# Reshaping a nanobody against ribonuclease VapC

Our target was ribonuclease VapC from Thiomonas arsenitoxydans: MVDSSAWLEYFADGPSAEHFAPIIEKPEALLVPTITLFEVFKRVAVQRDENDAIACVAVMQQGEVVPIDAARALQAAKLSLKHRLPTADSLIYATAQQAGAELWTQNADFEGLPGVRHFSKARI

We started from this nanobody, numbered sequentially along its chain: QVQLQESGGGLVQAGGSLRLSCAASGSTLIILMMGWYRQAPGKEREFVAGISILGSTKYADSVKGRFTISRDNDTVYLQMNSLKPEDTAVYYCAASHRVRRTSAEDYPYWGQGTQVTVSS

Every structure and binding effect here was a model's prediction, and experiments might tell a different story.

## The target's acidic residues and the loops around them

The first candidate carried two swaps, G55N and R100E. The binder's G55, in CDR2, grazed target R48, while R100, in CDR3, formed a salt bridge with target E25. The predicted change in binding was a large decrease, so the starting design remained the template, our best design so far. No reliable pose emerged. A glutamate facing E25 would turn attraction into repulsion, a plausible cause, though G55N may have contributed.

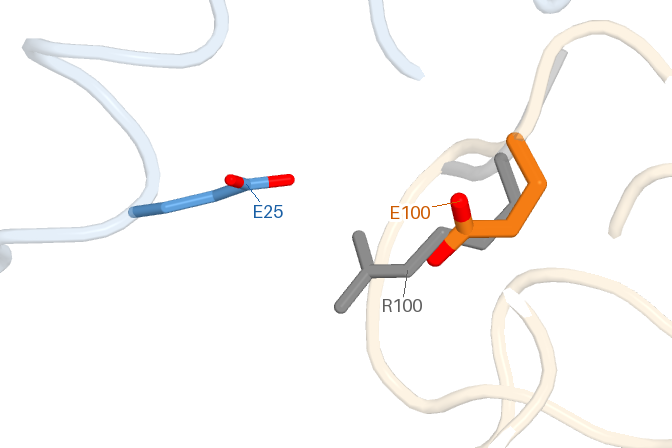
Binder swap R100E beside target E25, with the old side chain gray, the new one orange and the target blue. In every panel, a dashed line is a polar contact in that particular model; the discussion ignores those that don't recur across predictions.

Next came K58Q in CDR2 and R101M in CDR3. K58 held target D13 through a salt bridge and a hydrogen bond to its backbone, and R101 bonded to the backbone of target G14 and P15. Binding was predicted to weaken relative to the template, which we kept. Q58 still hydrogen-bonded to D13, but M101 only brushed it, and binder V99 lost its backbone bond to target Y10. Losing the charge pair probably mattered.

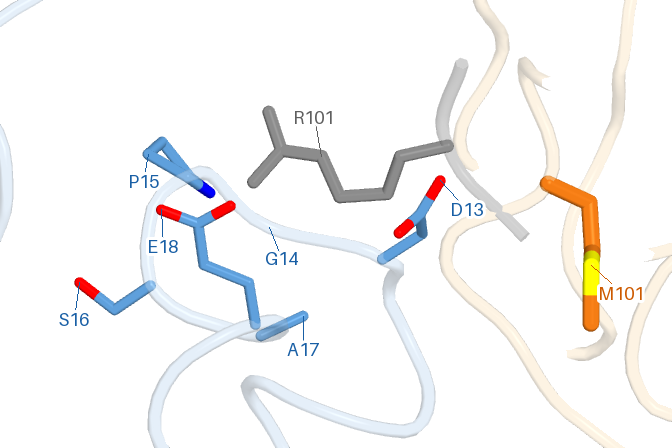
Binder swap R101M beside the target stretch from D13 to E18.

Then we had L29M in CDR1 and I53L in CDR2. L29 hardly reached target Q62, while I53 rested against target F11. This binder was likely far looser than the template, and we dropped it. It could not be placed with confidence, so no contacts explained the loss. Perhaps isoleucine's branching close to the backbone mattered.

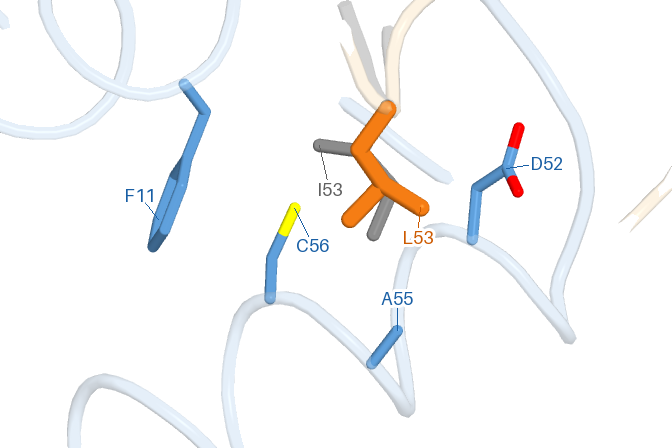
Binder swap I53L among target F11, D52, A55 and C56.

K58Y and R101K returned us to the lysine paired with target D13 and the arginine lying on target P15. Predicted binding was greatly diminished by them, and neither was kept. The pose was uncertain. Since lysine preserved the charge at 101, tyrosine's inability to form the D13 salt bridge was the likelier culprit.

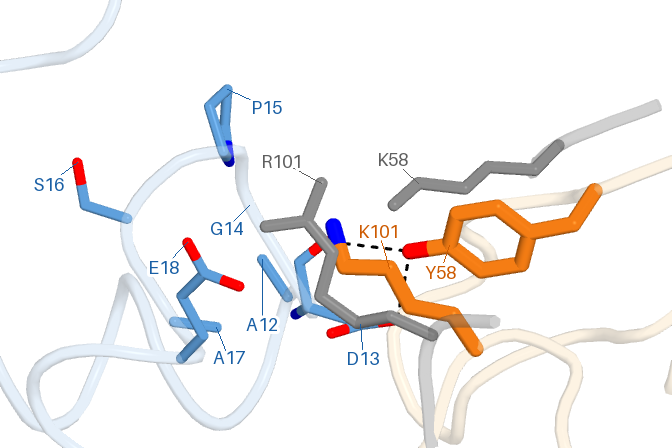
Binder swaps R101K and K58Y along target residues A12 to E18.

The next pair was S56H and R98S. In CDR2, S56 hydrogen-bonded to the backbone of target A12; in CDR3, R98 lay against target E25 in a salt bridge. With these swapped in, we ended up with a much weaker predicted binder and kept the template. There was no dependable pose to inspect. Histidine may have crowded A12, or serine may have been too short to cover E25.

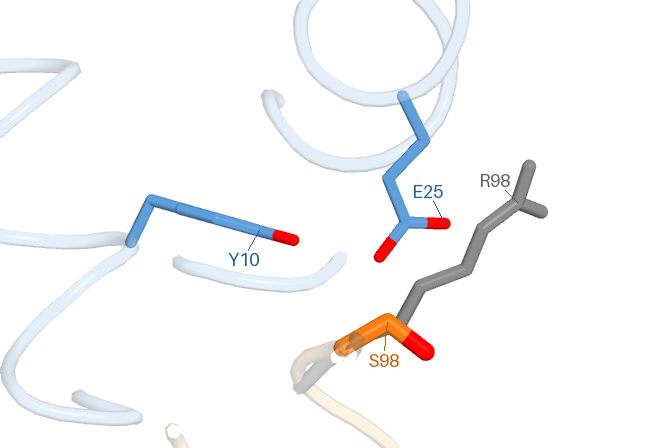
Binder swap R98S near target Y10 and E25.

## The surface from target F11 to V59

S52T and G55P both fell in CDR2. S52 bonded to the backbone of target F11 and sat against A12, while G55 skimmed target R48. The computed change was a steep decrease in binding, and both were discarded. No convincing complex formed. Threonine's extra methyl group may not have fitted, or proline may have denied the loop a shape that glycine allowed.

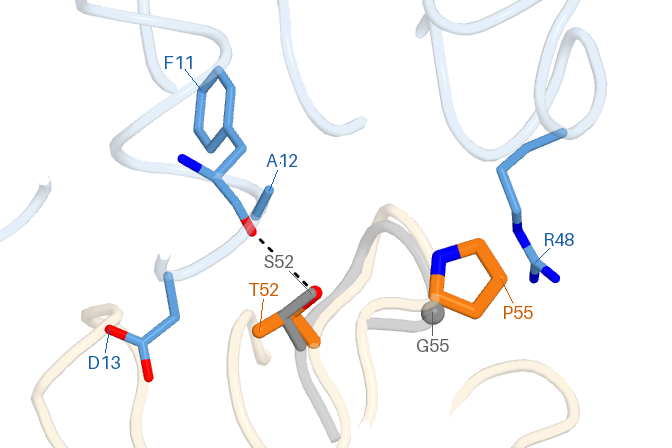
Binder swaps S52T and G55P with target F11, A12, D13 and R48.

That brought us to I30P and A104E. I30, in CDR1, leaned on target A55 and V59; A104, in CDR3, had no lasting contact. The prediction called for improved binding, and this candidate became the template. P30 covered the same hydrophobic patch, and E104 still had no steady partner. Binder I53 gained contact with target D52 and C56, and binder L54 made a backbone hydrogen bond to target Q47, although binder M33 and S56 lost some packing. Proline may have stiffened CDR1 and helped seat CDR2, but neither swap was tested alone.

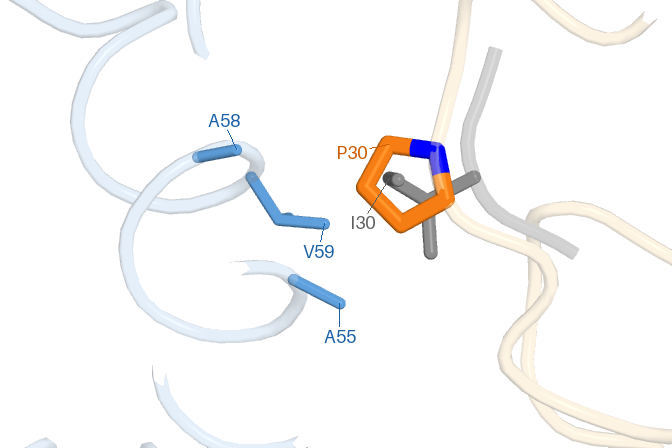
Binder swap I30P facing target A55, A58 and V59.

On that template came S52R and V99F. S52 was the serine bonded to target F11, and V99, in CDR3, touched target Y10 and D13. The binder was expected to be far looser, so the template stood. With no trustworthy pose, we could only infer that large side chains fitted poorly so near the target's backbone.

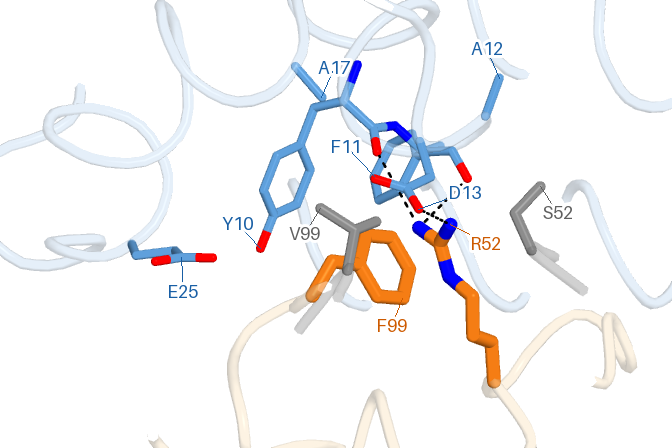
Binder swaps V99F and S52R with target Y10 to D13, A17 and E25.

## CDR3 and its neighbours at target Y10, D13 and E25

R98L and V99S changed adjacent residues, the arginine paired with target E25 and the valine against target Y10 and D13. Modelled binding was enhanced, and both swaps entered the template. L98 still lay against E25, without a salt bridge. S99 hydrogen-bonded to Y10 through both its backbone and its side chain, and binder M33 regained contact with D13. A small hydroxyl probably suited the exposed target backbone, while binder R100 could still answer E25's charge.

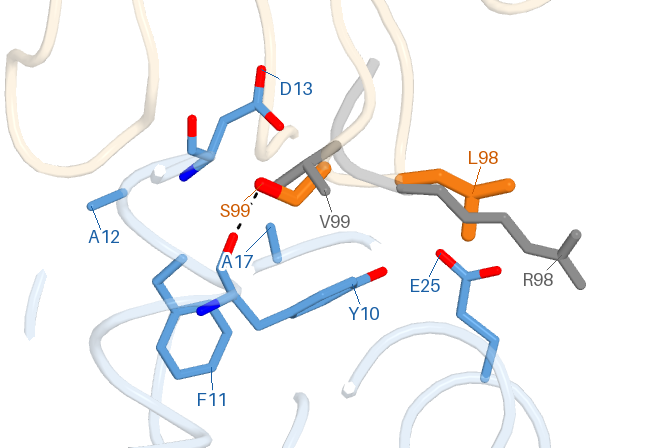
Binder swaps V99S and R98L near target Y10 to D13, A17 and E25.

Next were G55Y, at the glycine just touching target R48, and L98W, at the leucine on target E25. Swapping them in left a much weaker predicted binder, which we set aside. Yet Y55 gained a hydrogen bond to R48, and W98 spread across target Y10, E25 and P27. Meanwhile, binder L32 lost target Y10, and binder I53 lost target F11 and D52. The rings seemed to have won their contacts at the expense of more valuable packing.

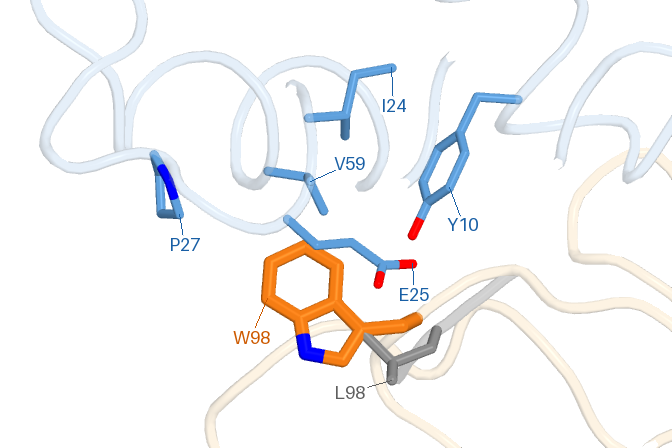
Binder swap L98W among target Y10, I24, E25, P27 and V59.

M33A and S56D altered the CDR1 methionine resting on target D13 and the serine bonded to target A12. The predicted change in binding was essentially none, and the template stayed. A33 had no steady contact, D56 touched A12 without the hydrogen bond, and binder S99 gained a bond to the backbone of target F11. Gains and losses may have cancelled.

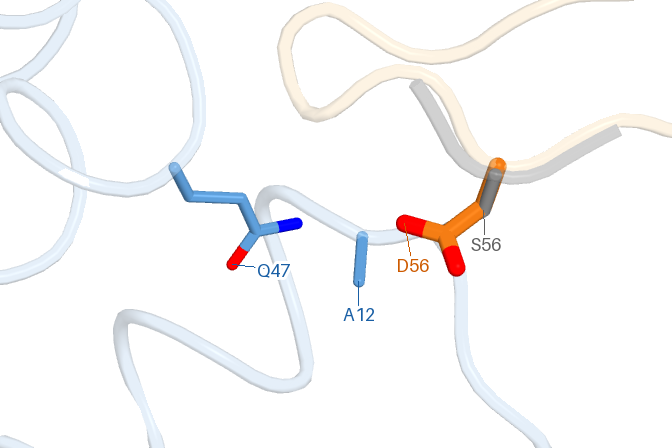
Binder swap S56D beside target A12 and Q47.

Then L54K was paired with L98W. L54, in CDR2, nestled among target L8, F11, A12 and V44, and L98 touched target E25. Binding was predicted to weaken sharply, and we kept neither. The pose was unresolved. Burying a charge in that hydrophobic pocket would probably be costly, though tryptophan at 98 was already under suspicion.

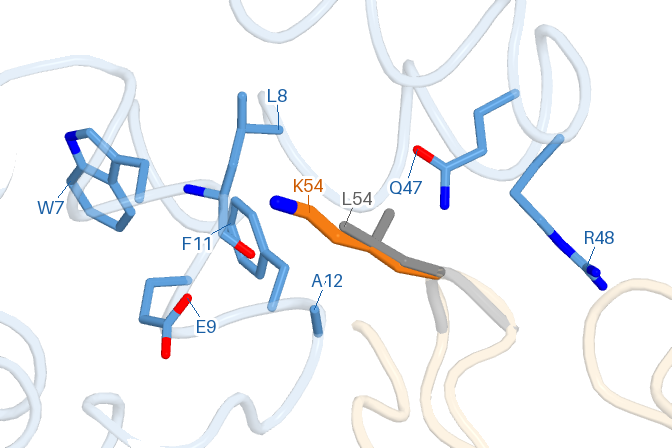
Binder swap L54K, overlaid on the template's pose, near target W7, L8, E9, F11, A12, Q47 and R48.

The following candidate combined M33A, R101L and P108G. M33 touched target D13, R101 by now formed a salt bridge and a hydrogen bond with that same aspartate, and P108, in CDR3, had no stable contact. This binder was likely tighter than the template and replaced it. L101 lay against D13 and bonded to it through its own backbone, while A33 and G108 made no steady contact. Binder S99 gained packing and a hydrogen bond with target F11, though binder L32 lost target Y10. CDR3 may have settled more snugly, but no single swap could take the credit.

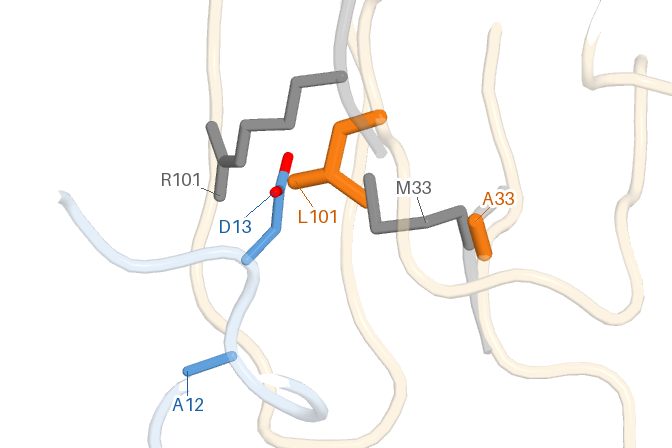
Binder swaps R101L and M33A next to target A12 and D13.

## The target's helices and the edge at A12

P30Y and S99F replaced the proline on target A55 and V59 and the serine bonded to target Y10 and F11. Computed binding was greatly diminished, so the template held. Y30 shifted to target A58, V59 and Q62. F99 reached as far as target A21 but lost the serine's hydrogen bonds, and framework residues R71 and N73 lost theirs to target R48 and D49. The added bulk probably nudged the binder out of position.

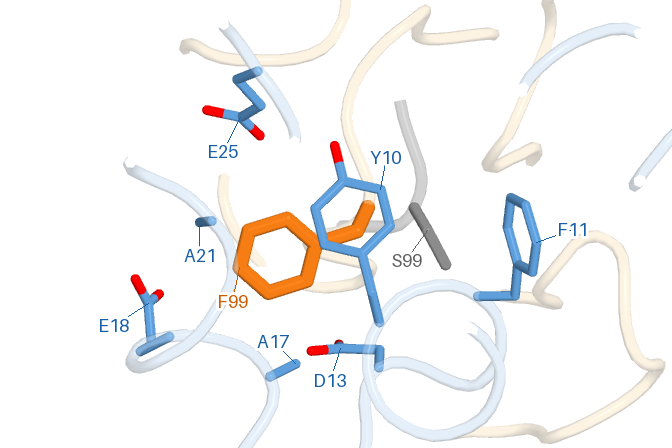
Binder swap S99F with target Y10, F11, D13, A17, E18, A21 and E25.

L29R and S56N changed the leucine grazing target Q62 and the serine bonded to target A12. With these swapped in, the candidate was predicted to bind about like the template, which we retained. R29 found no steady partner, and N56 simply touched A12. Binder S52 and S99 lost hydrogen bonds, while binder L32 regained target Y10. The contacts did not explain why those losses cost so little.

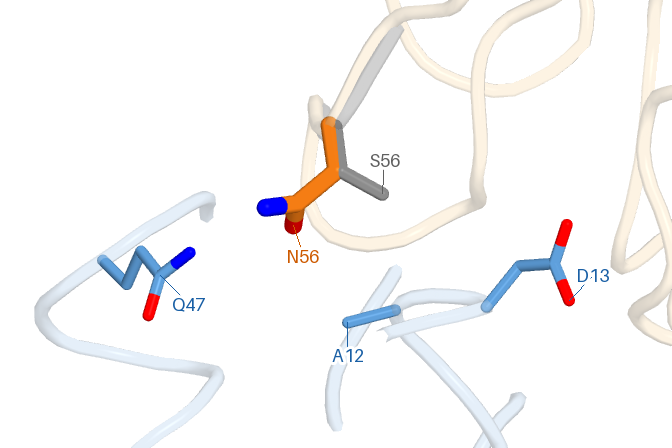
Binder swap S56N near target A12, D13 and Q47.

I53F, L54M and K58Y all lay in CDR2. I53 touched target F11, D52 and C56, L54 filled the pocket by target L8 and V44, and K58 paired with target D13. The predicted change was a large decrease in binding, and the template remained. No credible pose was found. Disturbed packing, the missing salt bridge or both could have been responsible.

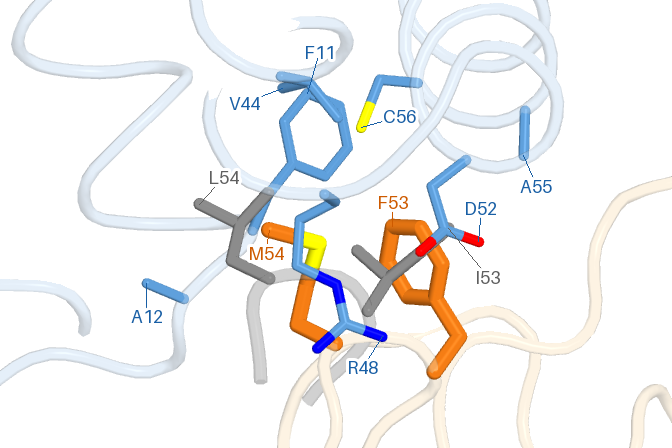
Binder swaps L54M and I53F among target F11, A12, V44, R48, D52, A55 and C56.

## The whole interface

The best design carried I30P, M33A, R98L, V99S, R101L, A104E and P108G. It was predicted to bind far better than the start, with a confidently modelled interface.

Its sequence was: QVQLQESGGGLVQAGGSLRLSCAASGSTLPILAMGWYRQAPGKEREFVAGISILGSTKYADSVKGRFTISRDNDTVYLQMNSLKPEDTAVYYCAASHLSRLTSEEDYGYWGQGTQVTVSS

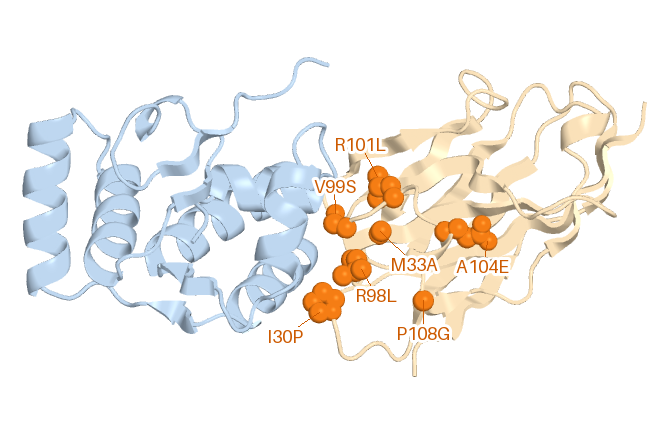
The final complex, with the target pale blue, the binder pale orange and side chains changed from the start as orange spheres.

So what did this target want? The predictions favored modest hydrophobic side chains on its helices: binder P30 on target A55 and V59, binder L32 and I53 against target F11, and binder L54 in the pocket by target L8 and V44. Along the target's Y10 to A12 backbone, they favored small hydrogen-bonding residues, binder S52 and S99, while position 56 also tolerated aspartate or asparagine. Framework N73 added hydrogen bonds to target D49, N51 and D52.

Positive charge was favored selectively. Binder K58 and R100 paired with target D13 and E25, whereas leucine served at 98 and 101. The predictions disfavored candidates that removed either remaining salt bridge, put a charge at 54, replaced I53 or G55, enlarged S52, or placed aromatic rings at 98 or 99. Because swaps always came together, each of those preferences remained an inference.